The target is 2,4-dienoyl-CoA reductase from Actinomycetes, possibly a single domain of it.

Target sequence: MSALFEPYTLRSLTIPNRVWMAPMCQYSADETGPDVGVPNDWHFSHLAARATGGTGLILVEATAVSPEGRISPADLGIWNDTQVEAFRRITRFLASQGTIAGVQLAHAN

Starting binder sequence: SPIRDAIRRAARLPPRRVIIFVEVRDSDGSERLVPVGESDDDDDDDDTFIIIVNIPDGDPDDVDVDID

Predicted starting complex, target first:
Amino acid sequence: MSALFEPYTLRSLTIPNRVWMAPMCQYSADETGPDVGVPNDWHFSHLAARATGGTGLILVEATAVSPEGRISPADLGIWNDTQVEAFRRITRFLASQGTIAGVQLAHAN
Amino acid sequence: SPIRDAIRRAARLPPRRVIIFVEVRDSDGSERLVPVGESDDDDDDDDTFIIIVNIPDGDPDDVDVDID
Repeated sequence: MSALFEPYTLRSLTIPNRVWMAPMCQYSADETGPDVGVPNDWHFSHLAARATGGTGLILVEATAVSPEGRISPADLGIWNDTQVEAFRRITRFLASQGTIAGVQLAHAN
Repeated sequence: SPIRDAIRRAARLPPRRVIIFVEVRDSDGSERLVPVGESDDDDDDDDTFIIIVNIPDGDPDDVDVDID
């Protein structure tokens, strides 16, 4: 029986515990307009709460590599720099809490 | 390629040390993560960011990305 609070090593990375958040689509990004696919305050609040709660690994929800690869129109994207800048705020905060962050890149053809 | 461009964008996120995995479905139906890339590590105690590529119809060559 593995202990949830024991570290886990993945290749060259040690994750501080086994309390992890899987990528779960939140369907909360703007569907159109200049902020389409951009992580917003909802995503920050959602992810940050888990990081401050001591989660060892957080994988951000499936994030589309292009607009046509979205599963839903409210998916997050990472096909432009506006999206990257919004992600940067989030990943910086997660790291500040000692959480290992990641993102699942997806393309639903 | 959009996949290659997205990997490069995600690799610019802090923390700058990254590990890239591809999600692989084996013939028995099980899934596993296969490491395919890692950035240069110039900080010995820095945090790491994980990139998981889950693109079942993607070209395998699209994940062969140089990360500096």

All structures and outcomes here are a model's predictions, untested by experiment.

The first trial makes the substitutions D47->L, T48->P and G58->N in the binder's loops, and predicted binding is unchanged. L47 lies against target A95 and G98, where the aspartate only grazed A95. P48 keeps the threonine's contact with target L13 and adds I100. These nonpolar gains may be offset by binder R16 approaching the like charge of target R88. Position 58 stays off the target, and the starting design is kept.

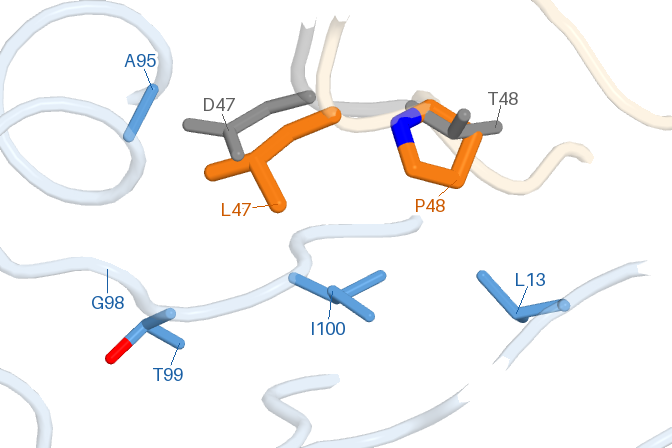
T48->P and D47->L near target L13, A95, G98 and I100, with old side chains gray, new ones orange and target residues blue. Dashes in these pictures mark polar contacts in a single prediction; some don't hold up in repeat predictions, and the text doesn't count them.

Trial 2 combines R9->E in the helix, I19->E in the first strand and I52->L in the third. Predicted affinity falls. Binder R9 lay across target I78, W79 and V84, whereas the shorter glutamate retains only V84 and brings a negative charge near D81, a plausible cost. E19 gains a salt bridge with target R11 and a hydrogen bond to S12, but binder R17 and E38 lose theirs to S12. L52 reproduces the isoleucine's contacts.

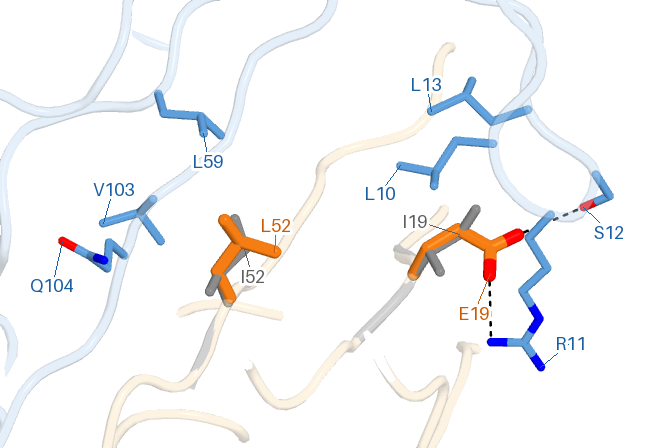
I52->L and I19->E with target R11, S12, L59 and Q104.

With I3->L, P14->F, T48->P and I55->E, trial 3 is less likely to bind, by the model. Just after the helix, F14 trades the proline's contacts with target R88 and R92 for A95 and loses a backbone hydrogen bond to T91. In the loop after the third strand, E55 hydrogen-bonds to target H107 instead of resting against it and A106. Either change could be responsible, since L3 remains peripheral and P48 behaves as before.

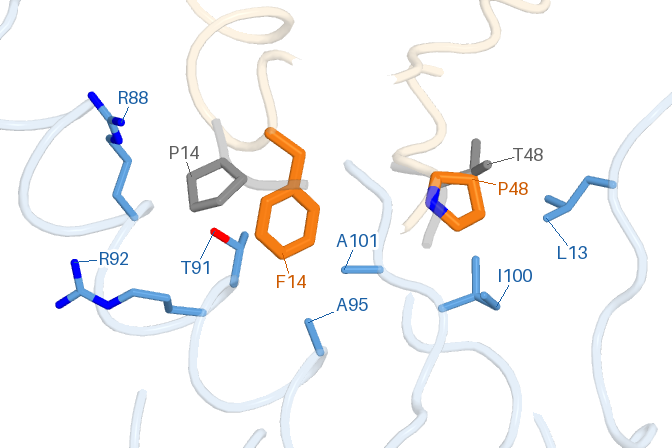
P14->F and T48->P with target L13, R88, T91, A95 and I100.

Trial 4 brings R12->Q, F21->L, E38->D and F49->L, and predicted binding is much weaker. On the third strand, binder F49 covered target T91, A101, G102 and V103, but leucine reaches only A101 and G102. Neutral Q12 in the helix loses the salt bridge to target D81, and the shorter D38 in the second strand loses the one to R11. L21 withdraws from target L10. Each substitution shortens a side chain in contact with the target, so the damage may be cumulative.

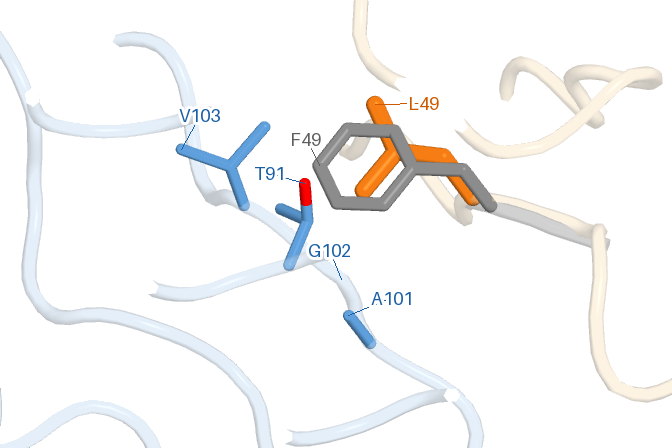
F49->L beside target T91, A101, G102 and V103.

In trial 5, P14->Q, D46->A, T48->P and N54->Q improve predicted binding. Q54, on the third strand, keeps the asparagine's contact with target Q104 and its backbone pairing with L105. Q14 touches the target only lightly, P48 stays against target L13, and A46 makes no lasting contact. Nearby, binder L13 gains target I78 and a backbone hydrogen bond to T91, and binder D47 meets I100, although I55 loses its contacts. The helix may be better seated, but no single substitution can be credited. This becomes the best design so far.

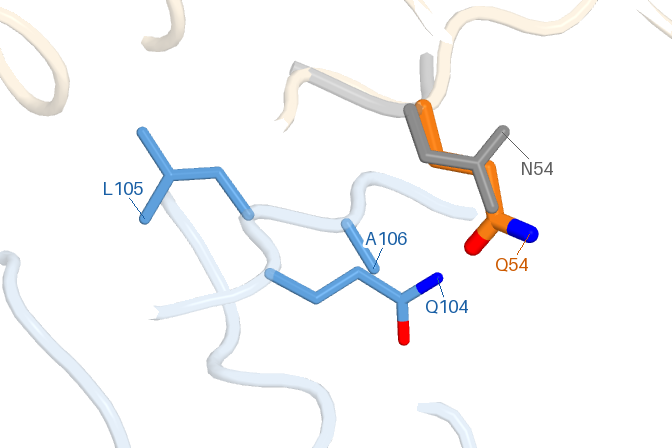
N54->Q alongside target Q104, L105 and A106.

Trial 6 introduces E38->G, I51->P and Q54->E. Predicted affinity drops sharply. The binder shifts position, P51 loses the isoleucine's contact with target L105, and E54 no longer pairs with that residue's backbone. Proline lacks an amide hydrogen and fits poorly within a strand, so it may distort the edge that joins the target's sheet. G38 also forfeits the salt bridge to target R11.

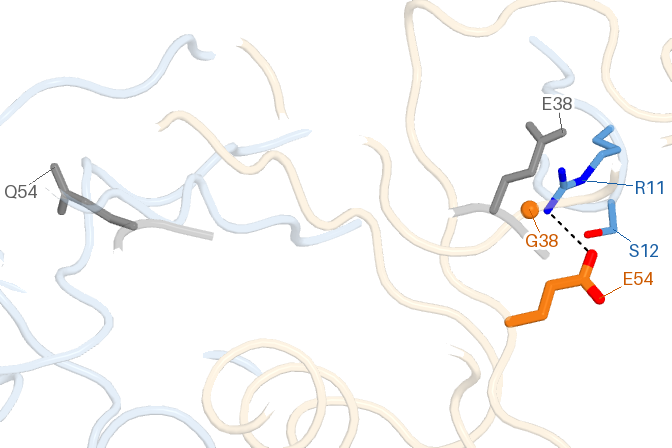
Q54->E and E38->G with target R11 and S12, the old binder overlaid on the variant's pose.

L33->I, E38->K, I50->L and Q54->E, in trial 7, are together predicted to be very damaging. K38 puts a positive charge where glutamate paired with target R11, and E54 again loses the backbone bond to L105. L50 preserves strand pairing with target A101 and V103 while moving its side chain from L59 and I100 to L13 and L57. With I33 away from the interface, positions 38 and 54 are the likelier causes.

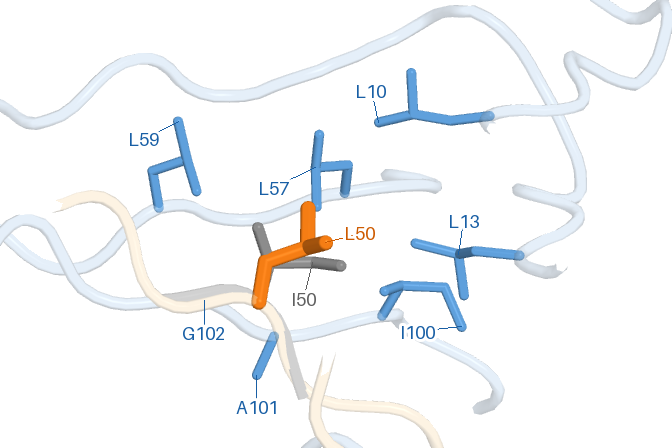
I50->L among target L13, L57, L59 and I100.

Trial 8 tests I19->L, F21->Y, R32->K and I51->E, and the variant is far less likely to bind, by the model. It cannot be placed reliably, so its contacts are unknown. Previously, binder I51 rested on target L105 and F21 on L10, while I19 and R32 had no stable partner. A carboxylate at 51, facing a leucine, is the most suspect change.

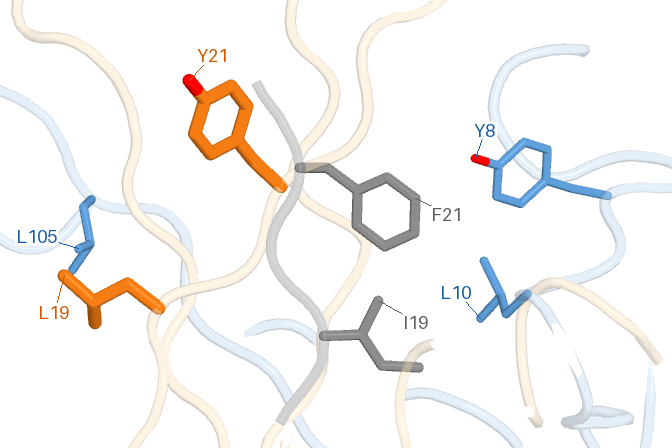
I19->L and F21->Y near target Y8, L10 and L105, overlaid on the earlier design's pose.

Predicted binding is reduced in trial 9, which makes I3->M, R9->S and F21->S. At the start of the helix, M3 gains contacts with target V65, L105 and A106. However, S9 is too short to cover target I78, W79 and V84 as arginine did, and S21 only skims L10. The surface given up by the two serines probably outweighs what methionine adds.

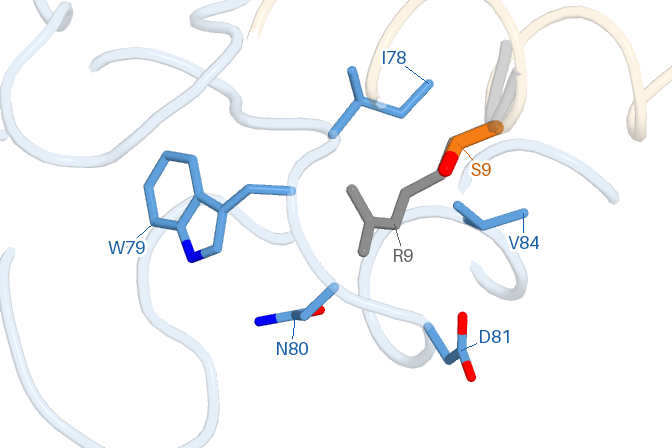
R9->S facing target I78, W79, D81 and V84.

Trial 10 makes F21->L, I51->E and V53->A, and predicted affinity falls steeply. The model finds no dependable placement. All three original side chains met target leucines: F21 touched L10, I51 touched L105, and V53 brushed it. A second poor result with E51 strengthens the suspicion that charge is unwelcome there, though position 21 changes both times too.

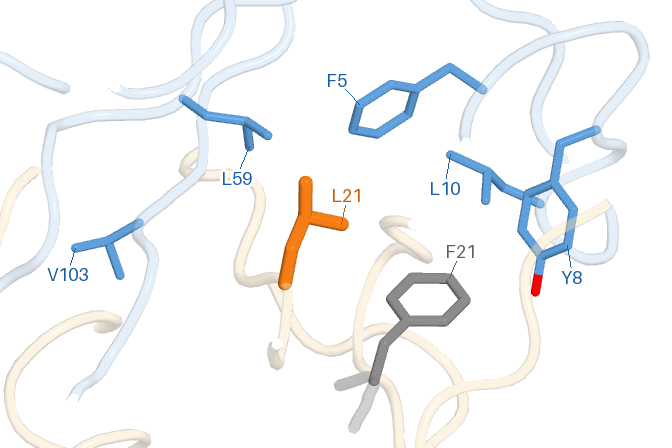
F21->L near target Y8, L10 and L59, overlaid on the earlier design's pose.

Trial 11 carries I3->L, L13->I, R17->F and D57->S. Predicted binding is stronger. In the helix, L3 now reaches target H107, and I13 sits against F87, R88 and T91, giving up I78 and V84 and moving its backbone hydrogen bond from T91 to R88. F17 loses the arginine's bond to target S12, and S57 stays clear. The gain may come from new hydrogen bonds elsewhere, from binder R9 to the backbone of target I78 and between the backbones of binder Q54 and target H107. This is now the best design so far.

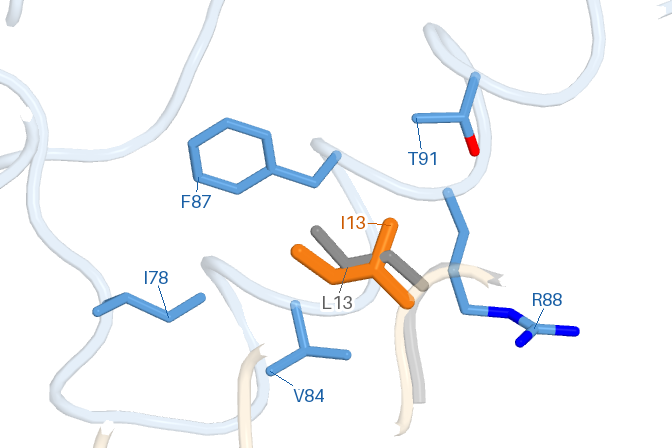
L13->I with target I78, V84, F87, R88 and T91.

In trial 12, R9->V, E38->Y, P48->V and I50->N greatly reduce predicted binding. No trustworthy complex emerges. Binder R9 had been spanning target I78, W79, N80 and V84 while forming a salt bridge with D81, a role valine cannot fill. N50 replaces the nonpolar partner of target L59 with an amide. Also removed are the E38 salt bridge to target R11 and the proline that met L13 and I100, so the cause is unresolved.

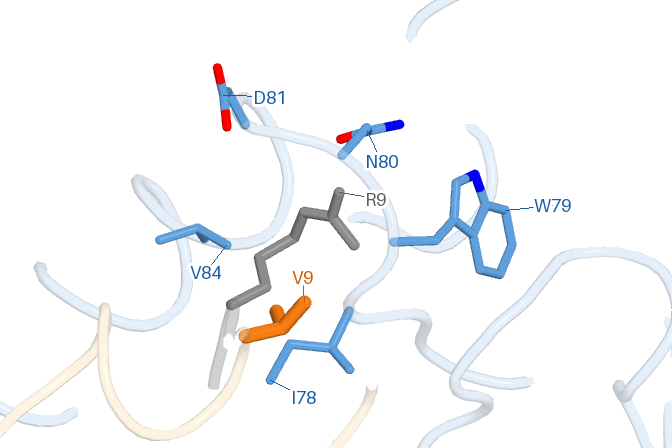
R9->V beside target I78, W79, N80, D81 and V84.

Trial 13 substitutes E31->N, E38->D, D40->E and F49->Y, and predicted binding is far weaker. The binder moves, Y49 loses the phenylalanine's whole patch, and D38 no longer reaches target R11. The added hydroxyl may fit badly among target T91, A101, G102 and V103, but the lost salt bridge is another candidate. Positions 31 and 40 make no lasting contact before or after.

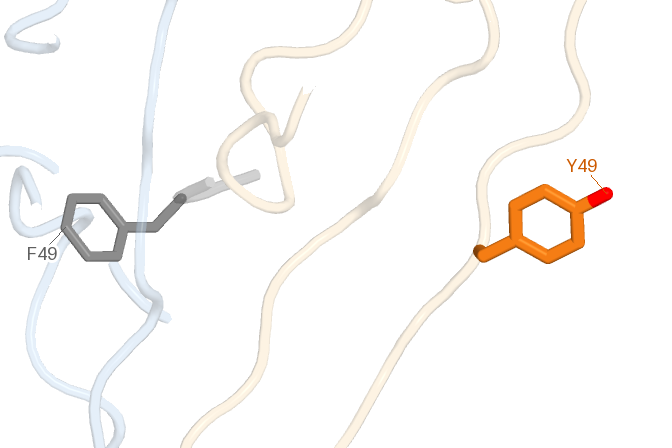
F49->Y, with the old binder overlaid on the variant's pose.

The substitutions of trial 14, R9->V, F17->Y, P48->L and I50->R, are predicted to be severely damaging. The binding geometry is too uncertain to read. As in trial 12, the arginine serving target I78 and D81 is gone, P48 is replaced, and a polar group, now charged, takes the place beside target L59. These shared changes seem more important than Y17, whose predecessor lay off the target.

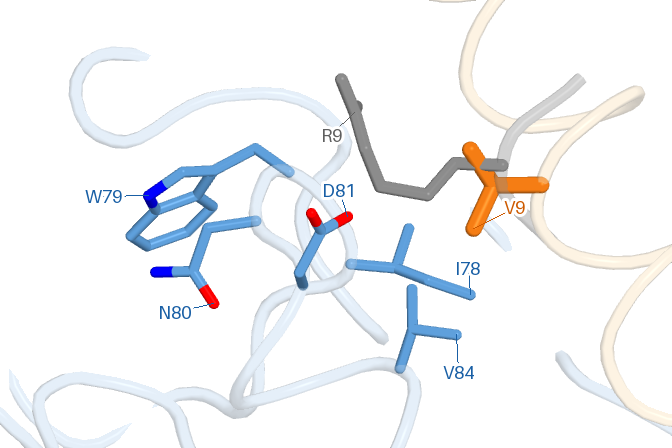
R9->V with target I78, D81 and V84.

Trial 15 applies P2->I, I13->Y, F17->E and P35->A. Predicted affinity is much lower, and no credible pose results. Of the residues replaced, only binder I13 had substantial contact, with target F87, R88 and T91. Tyrosine may be too bulky for a site that accommodates leucine and isoleucine.

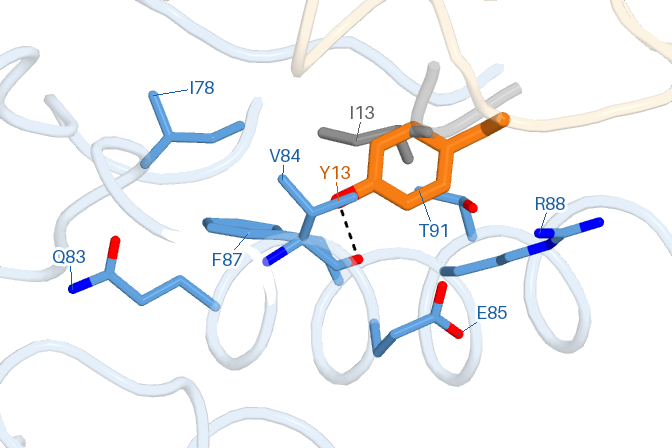
I13->Y among target V84, F87, R88 and T91.

After A10->S, D41->E, D44->S and P56->W in trial 16, predicted binding is weaker. W56 gives up the loop proline's contact with target A108 and only brushes H107. In the helix, S10 brings a hydroxyl near the nonpolar target residues I78, V103 and L105, though contact remains light. Either could outweigh a new hydrogen bond from binder Q14 to target T91. Loop positions 41 and 44 remain out of contact.

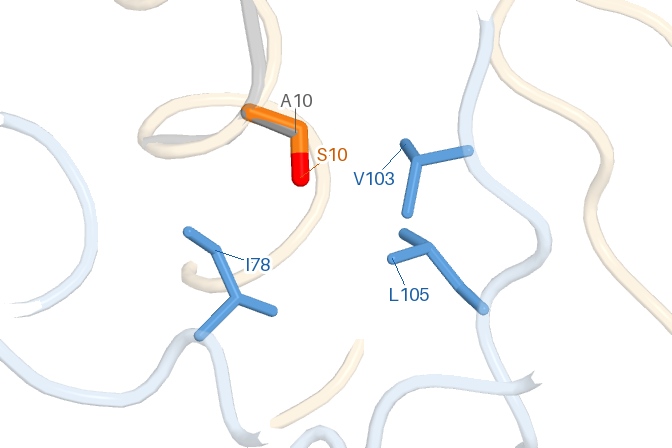
A10->S near target I78, V103 and L105.

Trial 17 joins I13->K, F17->Q, F21->K and F49->I, leaving the design much less likely to bind, by the model. Its position on the target is undetermined. K13 would bring a positive charge to target F87 and R88, and I49 removes the ring that covered T91 and A101 to V103. These are the probable causes, as binder F17 and F21 were not engaging the target.

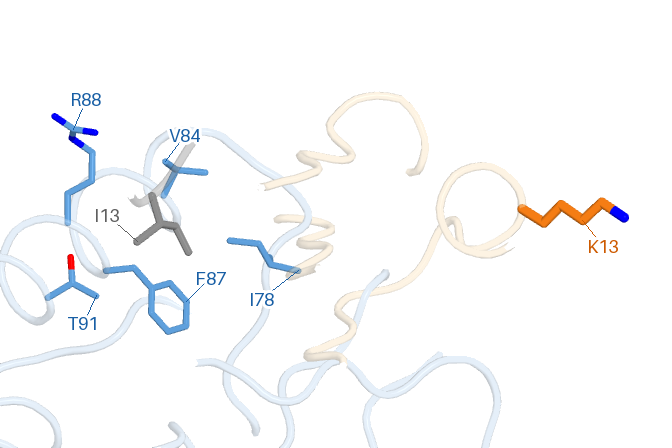
I13->K near target F87, R88 and T91, overlaid on the earlier design's pose.

In trial 18, F17->Q, D40->W and I50->L are predicted to be tolerated, with no clear gain. L50 again shifts from target L59 to L13 and L57 with its backbone pairing intact, suggesting it was not the main problem in trial 7. W40 adds loop contacts with target S12 and L13, and Q17 makes none. The best design so far stays as it is.

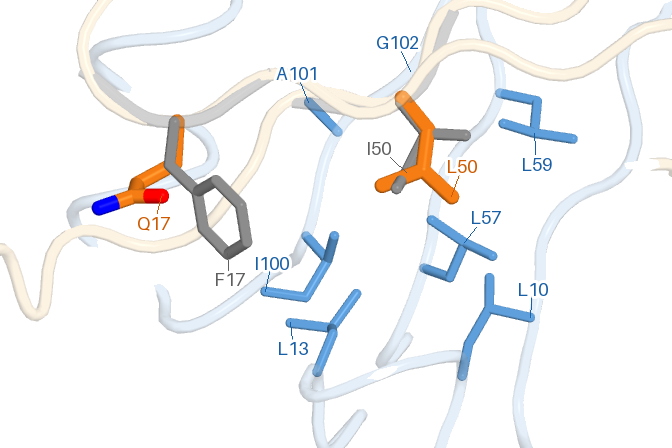
I50->L and F17->Q with target L10, L13, L57 and L59.

Trial 19 makes F17->R, D42->G and D68->N, and predicted affinity rises. None of these positions holds a contact with the target before or after, although binder L33 newly meets target Y8. The binder becomes less negative overall, but the contacts do not explain the improvement. These substitutions are kept.

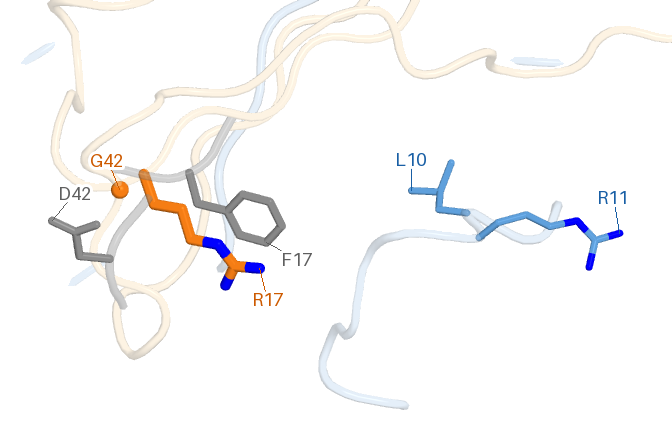
F17->R and D42->G with target L10 and R11.

This design is the overall best, with a confidently modelled interface and far stronger predicted binding than the start. It carries I3->L, L13->I, P14->Q, D42->G, D46->A, T48->P, N54->Q, D57->S and D68->N, with arginine restored at 17.

Final binder sequence: SPLRDAIRRAARIQPRRVIIFVEVRDSDGSERLVPVGESDDGDDDADPFIIIVQIPSGDPDDVDVDIN

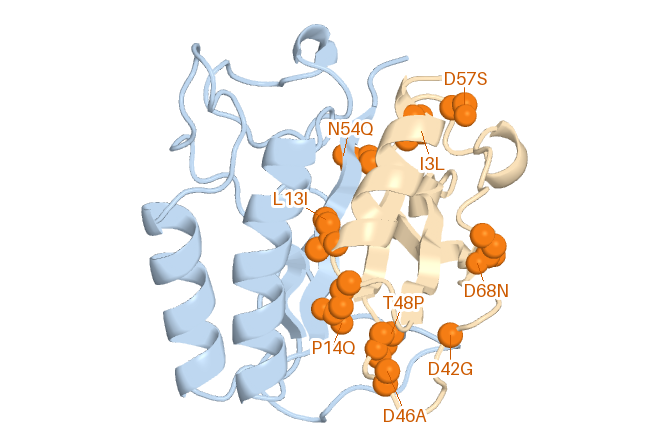
The final complex, with the target pale blue, the binder pale orange and side chains that differ from the start as orange spheres.

The predictions favor a binder that extends the target's sheet, with the backbones of binder positions 50, 52 and 54 pairing along target A101, V103, L105 and H107. On that strand they favor phenylalanine at 49, isoleucine or leucine at 50, nonpolar side chains such as isoleucine at 51 and 52, and a neutral amide at 54. The binder's helix supplies the other anchor, with arginines at 9 and 12 for target D81 and a medium-sized aliphatic residue at 13 against F87 and T91.

Because substitutions came in groups, the warnings are inferences. The predictions disfavor proline or charge at binder position 51, polar residues at 50, glutamate at 54, replacement of F49, short or acidic residues at 9, and tyrosine or lysine at 13. E38 is also worth keeping: every variant replacing it fares much worse, although its salt bridge to target R11 is not among the final design's contacts.